Editing a nanobody against a Haladaptatus HalOD1 domain

The starting design is a nanobody of 122 residues, modelled against a HalOD1 output domain-containing protein from an unclassified Haladaptatus. Its CDR2 runs alongside a target strand, while CDR1 and CDR3 face an acidic loop and helix. All structures and binding effects here are computed, not measured.

Target sequence: MHNSPPGQKGTPTRITPEEASSVVSAVVAAVTKDNGTKPETTLYEAIDPDALEDLYEHGRQKVTFEYADHKVTIHPDKTVVASKLST

Starting nanobody: QVQLQESGGGLVQAGGSLRLSCAASGTLPRVNLMGWYRQAPGKERELVAGIISPNALAYADSVKGRFTISRDNAKNTVYLQMNSLKPEDTAVYYCAVLIRLSPPGRILKRYWGQGTQVTVSS

Backbone model:
């Protein structure tokens, strides 16, 4: 598992399911760590957090979306990866 | 209160394509997720593709690059374009919606369609 310093361009930040209390909190944590500060944009403008939690309580899937100038990927094991968008 | 009408399943040869449709009607409060699940014999029902409000996309890894979910909000309809079909895609495909029923709470209810069979022959 590769752990690069947070905030570097082209180096994704990951939060494992053990590092956060929920998949929603893991998304916010991953973007905050990659960004260096808590984002101004609220998560529910990008993805409904209740639906996201429900989905991961009942299944294993890959979810991708954009949030606060980041590409966010949530893996089937609930690992969250955030990386800064190129432009 | 919610009715889901699925269509587009059938028998197709490997490498072929199918397009599934699911129209939702009835009393439709805010839809939190709409999409497709599938269940093959002897396996658990799994998400294939979904749209999570407002616009987030979910896909099973097994269908990445081959299936595309899209929607028509005016018709409350989602579509699943299935390309490069493989025998392992054989399953009953179910449309599903996740709807918030209570304004102050986080009470979500999932509704299922009747399912449509997709069979991919080798």
């Amino acid at each position: 598992m590769h752990n690069s310093p947070p905030g570097q361009k082209g180096t994704p930040t990951r939060i494992t399911p053990e590092e956060a209390s929920s998949v929603v909190s893991a998304v916010v944590a991953a973007v905050t760590k990659d960004n260096g500060t808590k984002p101004e944009t609220t998560l529910y403008e990008a993805i409904d957090p209740d639906a996201l939690e429900d989905l991961y309580e009942h299944g294993r899937q890959k979810v991708t979306f954009e949030y606060a100038d980041h590409k966010v990927t949530i893996h089937p094991d609930k690992t969250v990866v955030a990386s800064k968008l190129s432009t | 209160q919610v009715q889901l009408q699925e269509s587009g399943g059938g028998l197709v040869q490997a490498g072929g394509s199918l397009r599934l449709s699911c129209a939702a009607s009835g009393t439709l409060p805010r839809v939190n997720l709409m999409g497709w699940y599938r269940q093959a014999p002897g396996k658990e029902r799994e998400l294939v593709a979904g749209i999570i409000s407002p616009n987030a996309l979910a896909y099973a890894d097994s269908v990445k690059g081959r299936f595309t979910i899209s929607r028509d909000n005016a018709k409350n309809t989602v579509y699943l374009q299935m390309n490069s079909l493989k025998p392992e895609d054989t399953a009953v495909y179910y449309c599903a919606v996740l709807i918030r029923l209570s304004p102050p709470g986080r009470i979500l209810k999932r509704y299922w369609g009747q399912g449509t069979q997709v069979t991919v022959s080798s």

Numbering is sequential along each chain and follows no antibody scheme. In CDR2, the backbones of Ser53, Leu57 and Tyr59 hydrogen-bond to those of target Asp48, Thr64 and Lys62, respectively. Binder Leu33 and Leu47 rest on target Leu55, and CDR3 arginines form salt bridges with target Asp48, Asp50 and Asp54. Each variant is built on and compared with the baseline, the best design so far.

The edit p.Ala58Tyr is predicted to impair binding severely. Ala58 of CDR2 lies against target Val63, between residues that pair with the target strand. The tyrosine variant has no reliable pose, which suggests that a ring cannot fit where the backbones come so close.

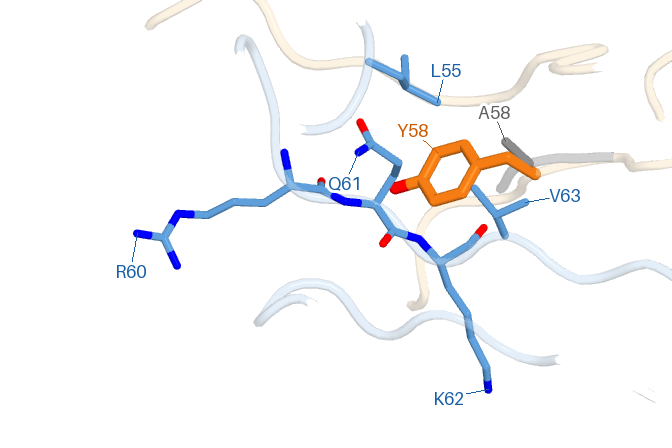
The p.Ala58Tyr variant is laid onto the baseline pose near target Gln61, Lys62 and Val63, with the old side chain gray, the new one orange and target residues blue. Dashes in these pictures mark polar contacts in a single prediction; the text goes by what most predictions agree on, which may be fewer bonds.

With p.Ala56Val in place, predicted binding falls. Ala56 of CDR2 touches target Ile47 and Phe65, but valine reaches only Phe65. Binder Ser53 also loses its backbone bond to Asp48, and Pro54 leaves target Glu45, so the branched side chain may be nudging the loop away.

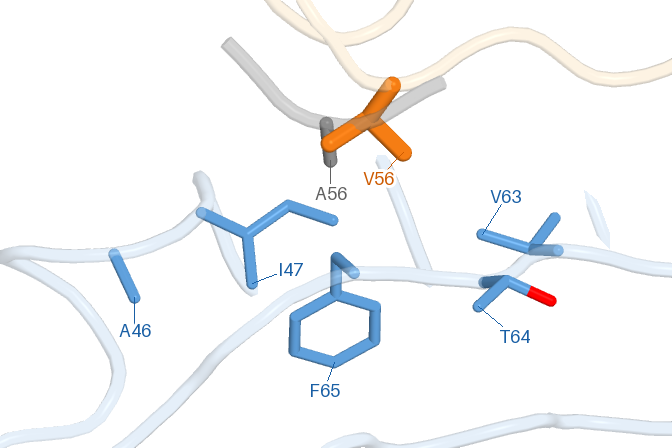
Edit p.Ala56Val is shown with target Ile47, Val63 and Phe65.

The edit p.Arg30Tyr is expected to make the nanobody bind no differently. Neither arginine nor tyrosine at this CDR1 position has a lasting contact with the target, so the interface has little to gain or lose.

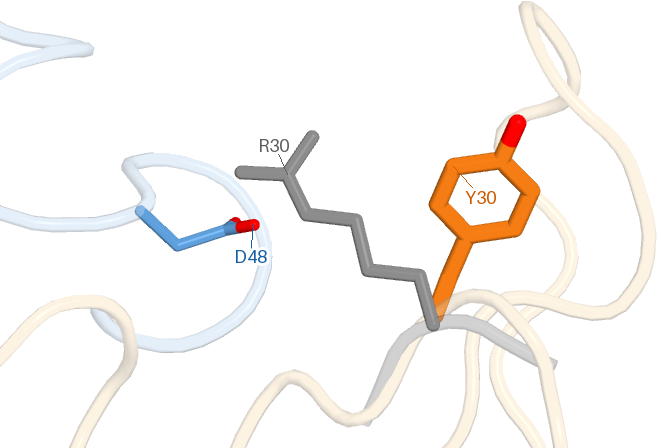
Edit p.Arg30Tyr is shown with target Asp48.

Following p.Leu108Asn, the target is predicted to be bound about as well as by the baseline. Leu108 of CDR3 leans on target Asp50, whereas asparagine finds no regular partner. The hydrogen bond from binder Asn32 to Asp48 and the salt bridge from Arg106 to Asp50 also disappear, apparently at little cost. The baseline keeps leucine.

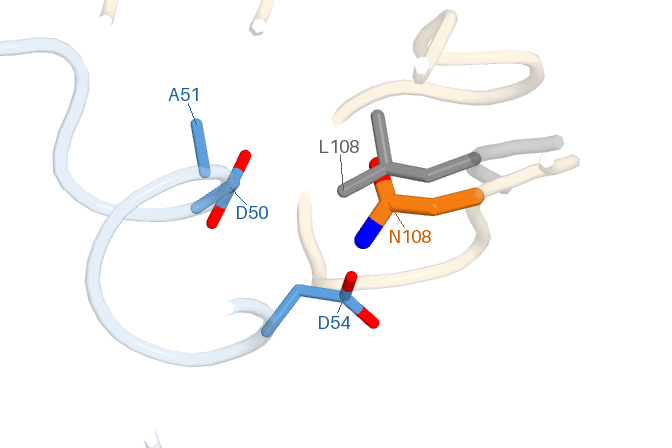
Edit p.Leu108Asn is shown with target Asp50, Ala51 and Asp54.

The edit p.Leu98Val makes no real difference to predicted binding. Leu98 of CDR3 covers target Ala51 and Asp54 on the helix, and the shorter valine only grazes Asp54. Binder Asn32 shifts its packing from Asp48 to Ala51, perhaps compensating. The edit is not kept.

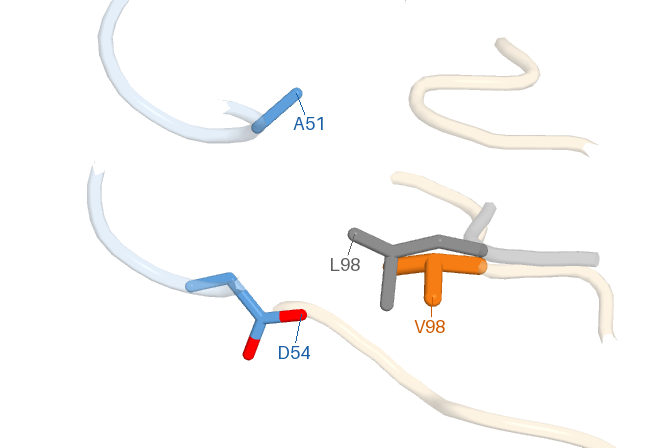
Edit p.Leu98Val is shown with target Ala51 and Asp54.

With p.Ala56Phe in place, computed binding drops. Alanine's contacts with target Ile47 and Phe65 give way to a complex that cannot be placed with confidence. Taken with the valine result, this suggests that the hydrophobic surface here has little room for extra bulk.

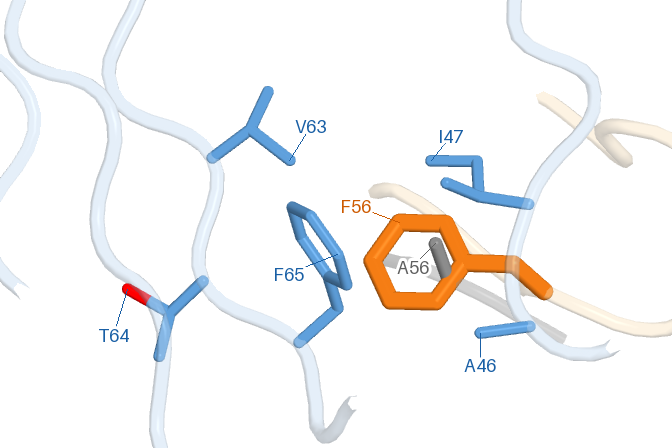
Edit p.Ala56Phe is shown with target Ile47, Thr64 and Phe65.

The edit p.Ile52Asp is expected to make the nanobody bind far worse. Ile52 of CDR2 nestles against target Ile47 and Val63, and with aspartate no dependable pose emerges. A likely reason is that a carboxylate gives up water on burial and gets nothing back from these nonpolar neighbors.

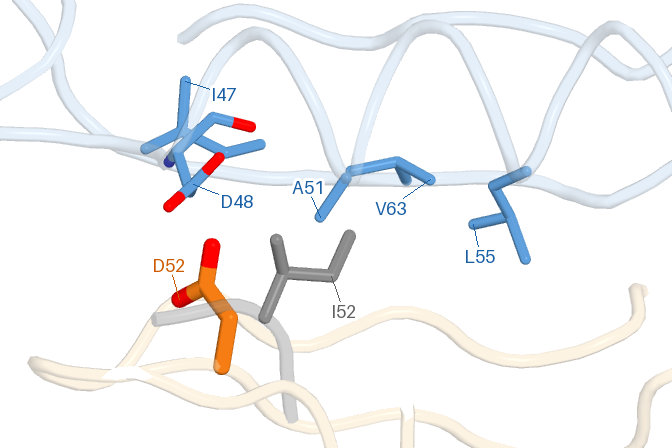
The p.Ile52Asp variant is laid onto the baseline pose near target Ile47, Leu55 and Val63.

Following p.Arg30Phe, the target should be bound about as well as by the baseline, according to the prediction. Like arginine and tyrosine, phenylalanine never settles against the target. The position appears to lie outside the working interface, and arginine stays.

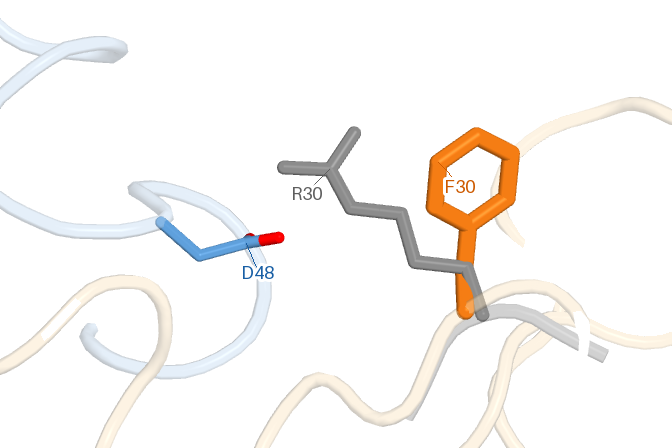
Edit p.Arg30Phe is shown with target Asp48.

The edit p.Asn32Asp leaves modelled binding about the same. Asn32 of CDR1 touches and hydrogen-bonds to target Asp48, while aspartate sets a negative charge beside that acid. The contacts do not explain why this is tolerated, though the result hints that the hydrogen bond is worth little. The edit is dropped.

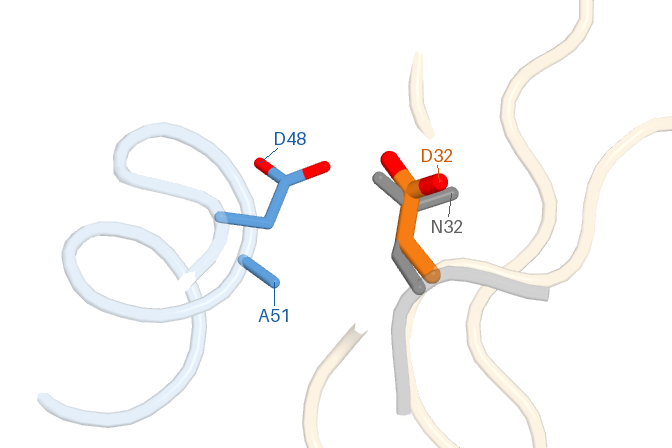
Edit p.Asn32Asp is shown with target Asp48 and Ala51.

With p.Asn32Ile in place, predicted binding rises sharply. Isoleucine gives up the hydrogen bond to target Asp48 but lies across Asp48, Asp50 and Ala51. Even acidic residues have carbon atoms to pack against, and covering these along with the alanine methyl seems more valuable than the polar link. This variant becomes the baseline.

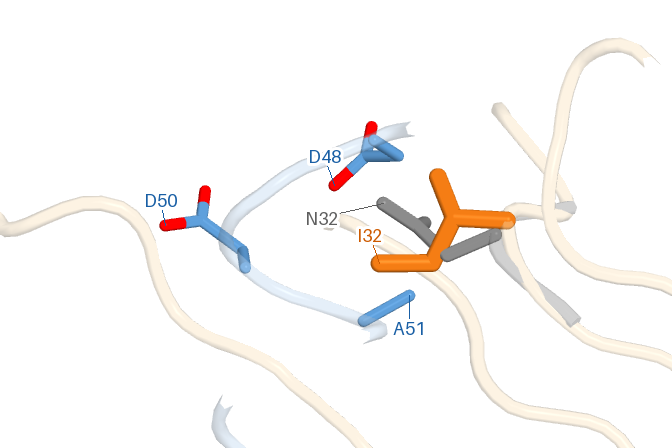
Edit p.Asn32Ile is shown with target Asp48, Asp50 and Ala51.

The edit p.Arg100Lys is expected to make the nanobody bind no differently. Arg100 of CDR3 forms salt bridges with target Asp48 and Asp50, and lysine preserves them while also resting on Asp50. Elsewhere, binder Lys64 comes to touch target Lys62. Either positive side chain seems to serve, and arginine is retained.

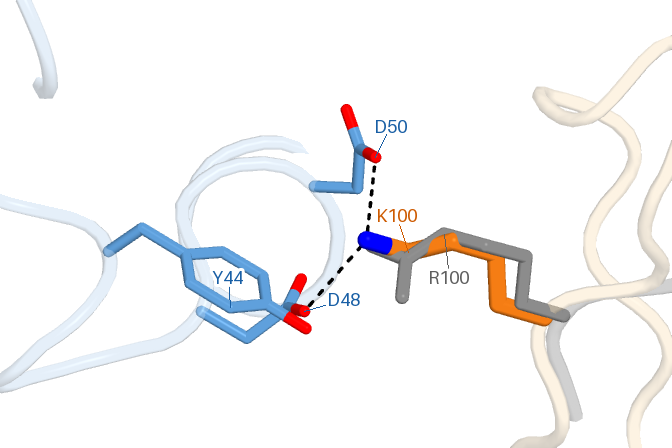
Edit p.Arg100Lys is shown with target Tyr44, Asp48 and Asp50.

Following p.Pro54Val, the target is predicted to be bound worse than by the baseline. Pro54 of CDR2 sits on target Glu45, Ala46 and Ile47, but valine holds no consistent contact. The backbone bond from binder Ser53 to Asp48 is lost, as is the salt bridge from Arg106 to Asp50. Proline's rigid ring may hold this turn in a shape that fits the target.

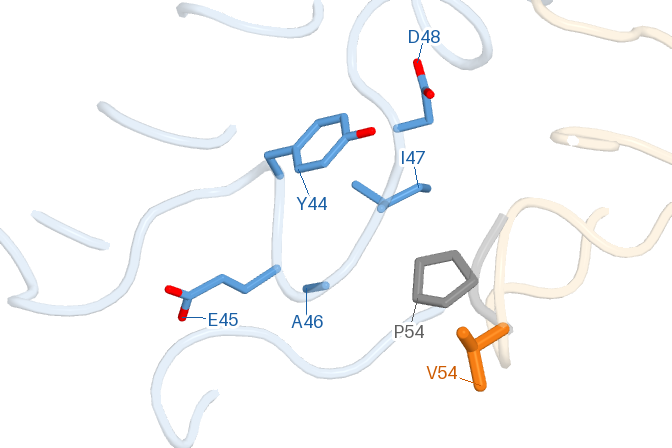
Edit p.Pro54Val is shown with target Glu45, Ala46, Ile47 and Asp48.

The edit p.Ala56Gly is predicted to improve binding. Where alanine presses on target Ile47 and Phe65, glycine only brushes Ile47, Thr64 and Phe65, so added contact is not the explanation. Removing the methyl may relieve crowding or let the turn adopt a more comfortable backbone shape. Gly56 joins Ile32 in the baseline.

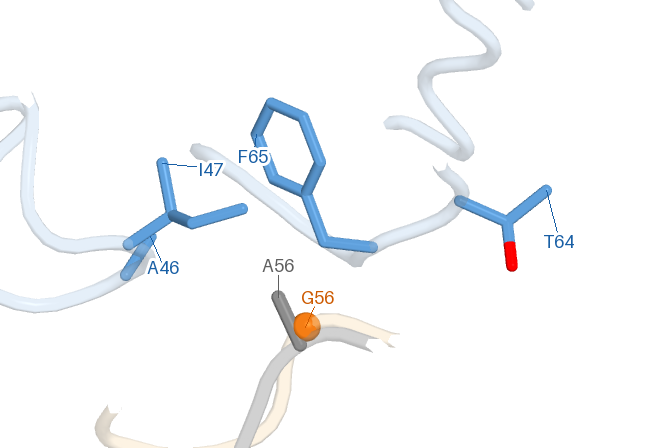
Edit p.Ala56Gly is shown with target Ile47, Thr64 and Phe65.

With p.Gly56Tyr in place, computed binding falls steeply. Unlike glycine, tyrosine packs broadly on target Ile47, Val63, Thr64 and Phe65, and it hydrogen-bonds to the Thr64 backbone. Binder Ile32, Leu33 and Arg110 also gain contacts, with target Asp50, Ala51 and His58, respectively. However, Ile52 leaves Val63, and Leu57 and Tyr59 lose their backbone bonds to Thr64 and Lys62. The ring seems to pry the paired strands apart, at a cost the new contacts cannot repay.

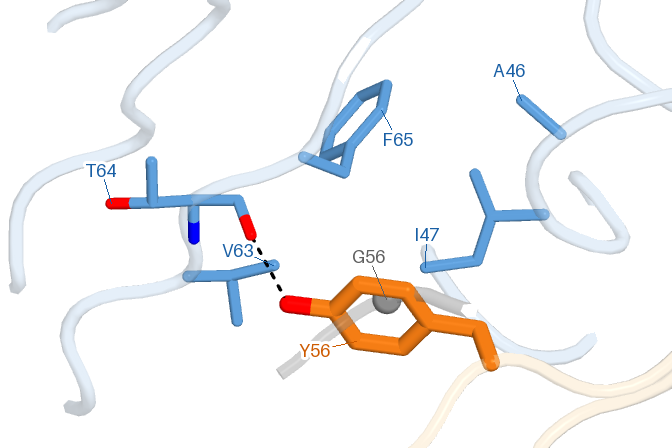
Edit p.Gly56Tyr is shown with target Ile47, Val63, Thr64 and Phe65.

The edit p.Ile52Glu is expected to make the nanobody bind much worse. In this baseline, Ile52 touches target Ile47, Leu55 and Val63, while glutamate leaves the pose uncertain. As with aspartate, the likely problem is a negative charge on a hydrophobic patch, and a longer side chain does not solve it.

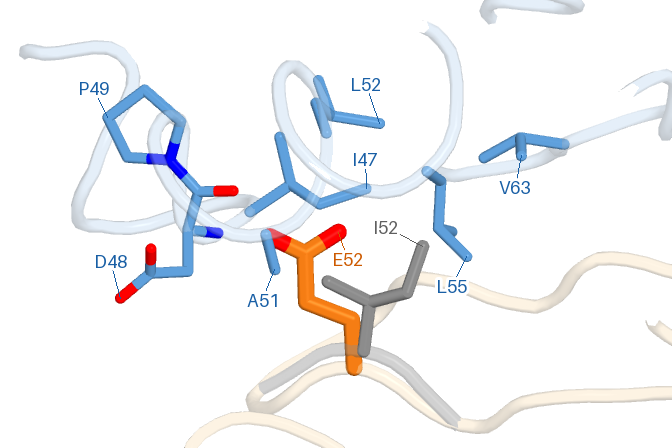
The p.Ile52Glu variant is laid onto the baseline pose near target Ile47, Leu55 and Val63.

Following p.Arg100Lys, now made alongside Gly56, the target is predicted to be bound about as well as by the baseline. Lysine again keeps the salt bridges to target Asp48 and Asp50 and leans on Asp50, which binder Ile32 also gains as a contact. This supports the idea that charge matters more here than shape. Arginine remains.

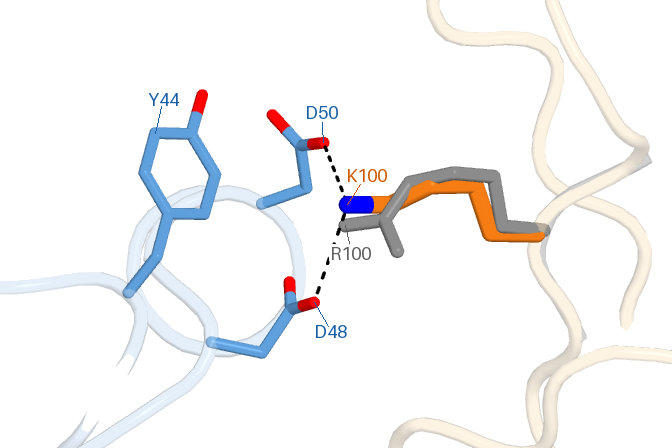
Edit p.Arg100Lys is shown with target Tyr44, Asp48 and Asp50.

The edit p.Arg110Pro is predicted to impair binding. Arg110 of CDR3 forms a salt bridge with target Asp54, and proline makes no sustained contact. The lost charge pair is a plausible cause, although proline could also distort the backbone. The baseline is unchanged.

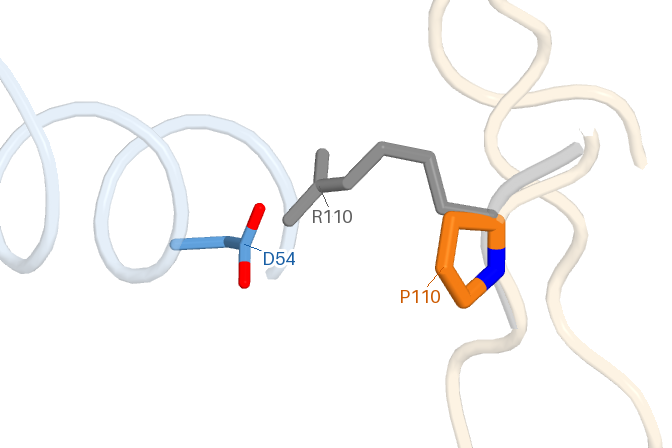
Edit p.Arg110Pro is shown with target Asp54.

The best design overall is p.Asn32Ile/p.Ala56Gly. It has a confidently modelled interface and is predicted to bind far better than the starting nanobody.

Final nanobody: QVQLQESGGGLVQAGGSLRLSCAASGTLPRVILMGWYRQAPGKERELVAGIISPNGLAYADSVKGRFTISRDNAKNTVYLQMNSLKPEDTAVYYCAVLIRLSPPGRILKRYWGQGTQVTVSS

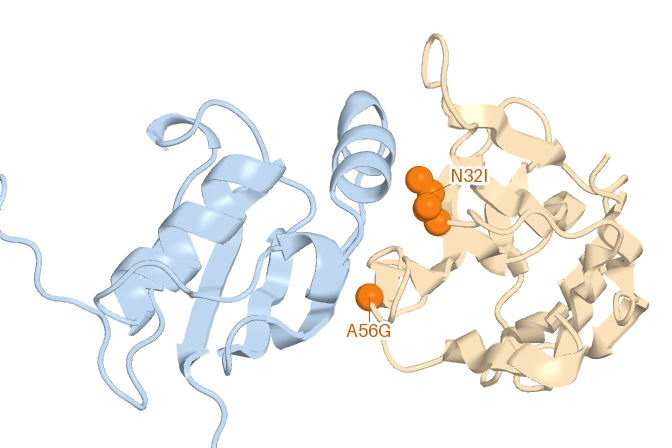
The whole final complex is shown with the target pale blue, the binder pale orange and the positions changed from the start as orange spheres.

Against this target, the predictions favor a close-fitting CDR2 whose backbone pairs with target Asp48, Lys62 and Thr64. That fit is best served by proline at binder position 54, glycine at 56 and a small residue such as alanine at 58. They also favor hydrophobic side chains at 52, on the patch formed by target Ile47, Leu55 and Val63, and at 32, over target Asp48 and Ala51, with isoleucine the best tested at each.

Along the target's acidic stretch, the modelled interface suits arginine or lysine at binder position 100, facing Asp48 and Asp50, and arginine at 110, facing Asp54. Positions 30, 98 and 108 tolerate the substitutions tried. The changes to avoid, by these predictions, are an acid at 52, valine at 54, proline at 110, and bulk at 56 or 58, even where a larger side chain offers more contact.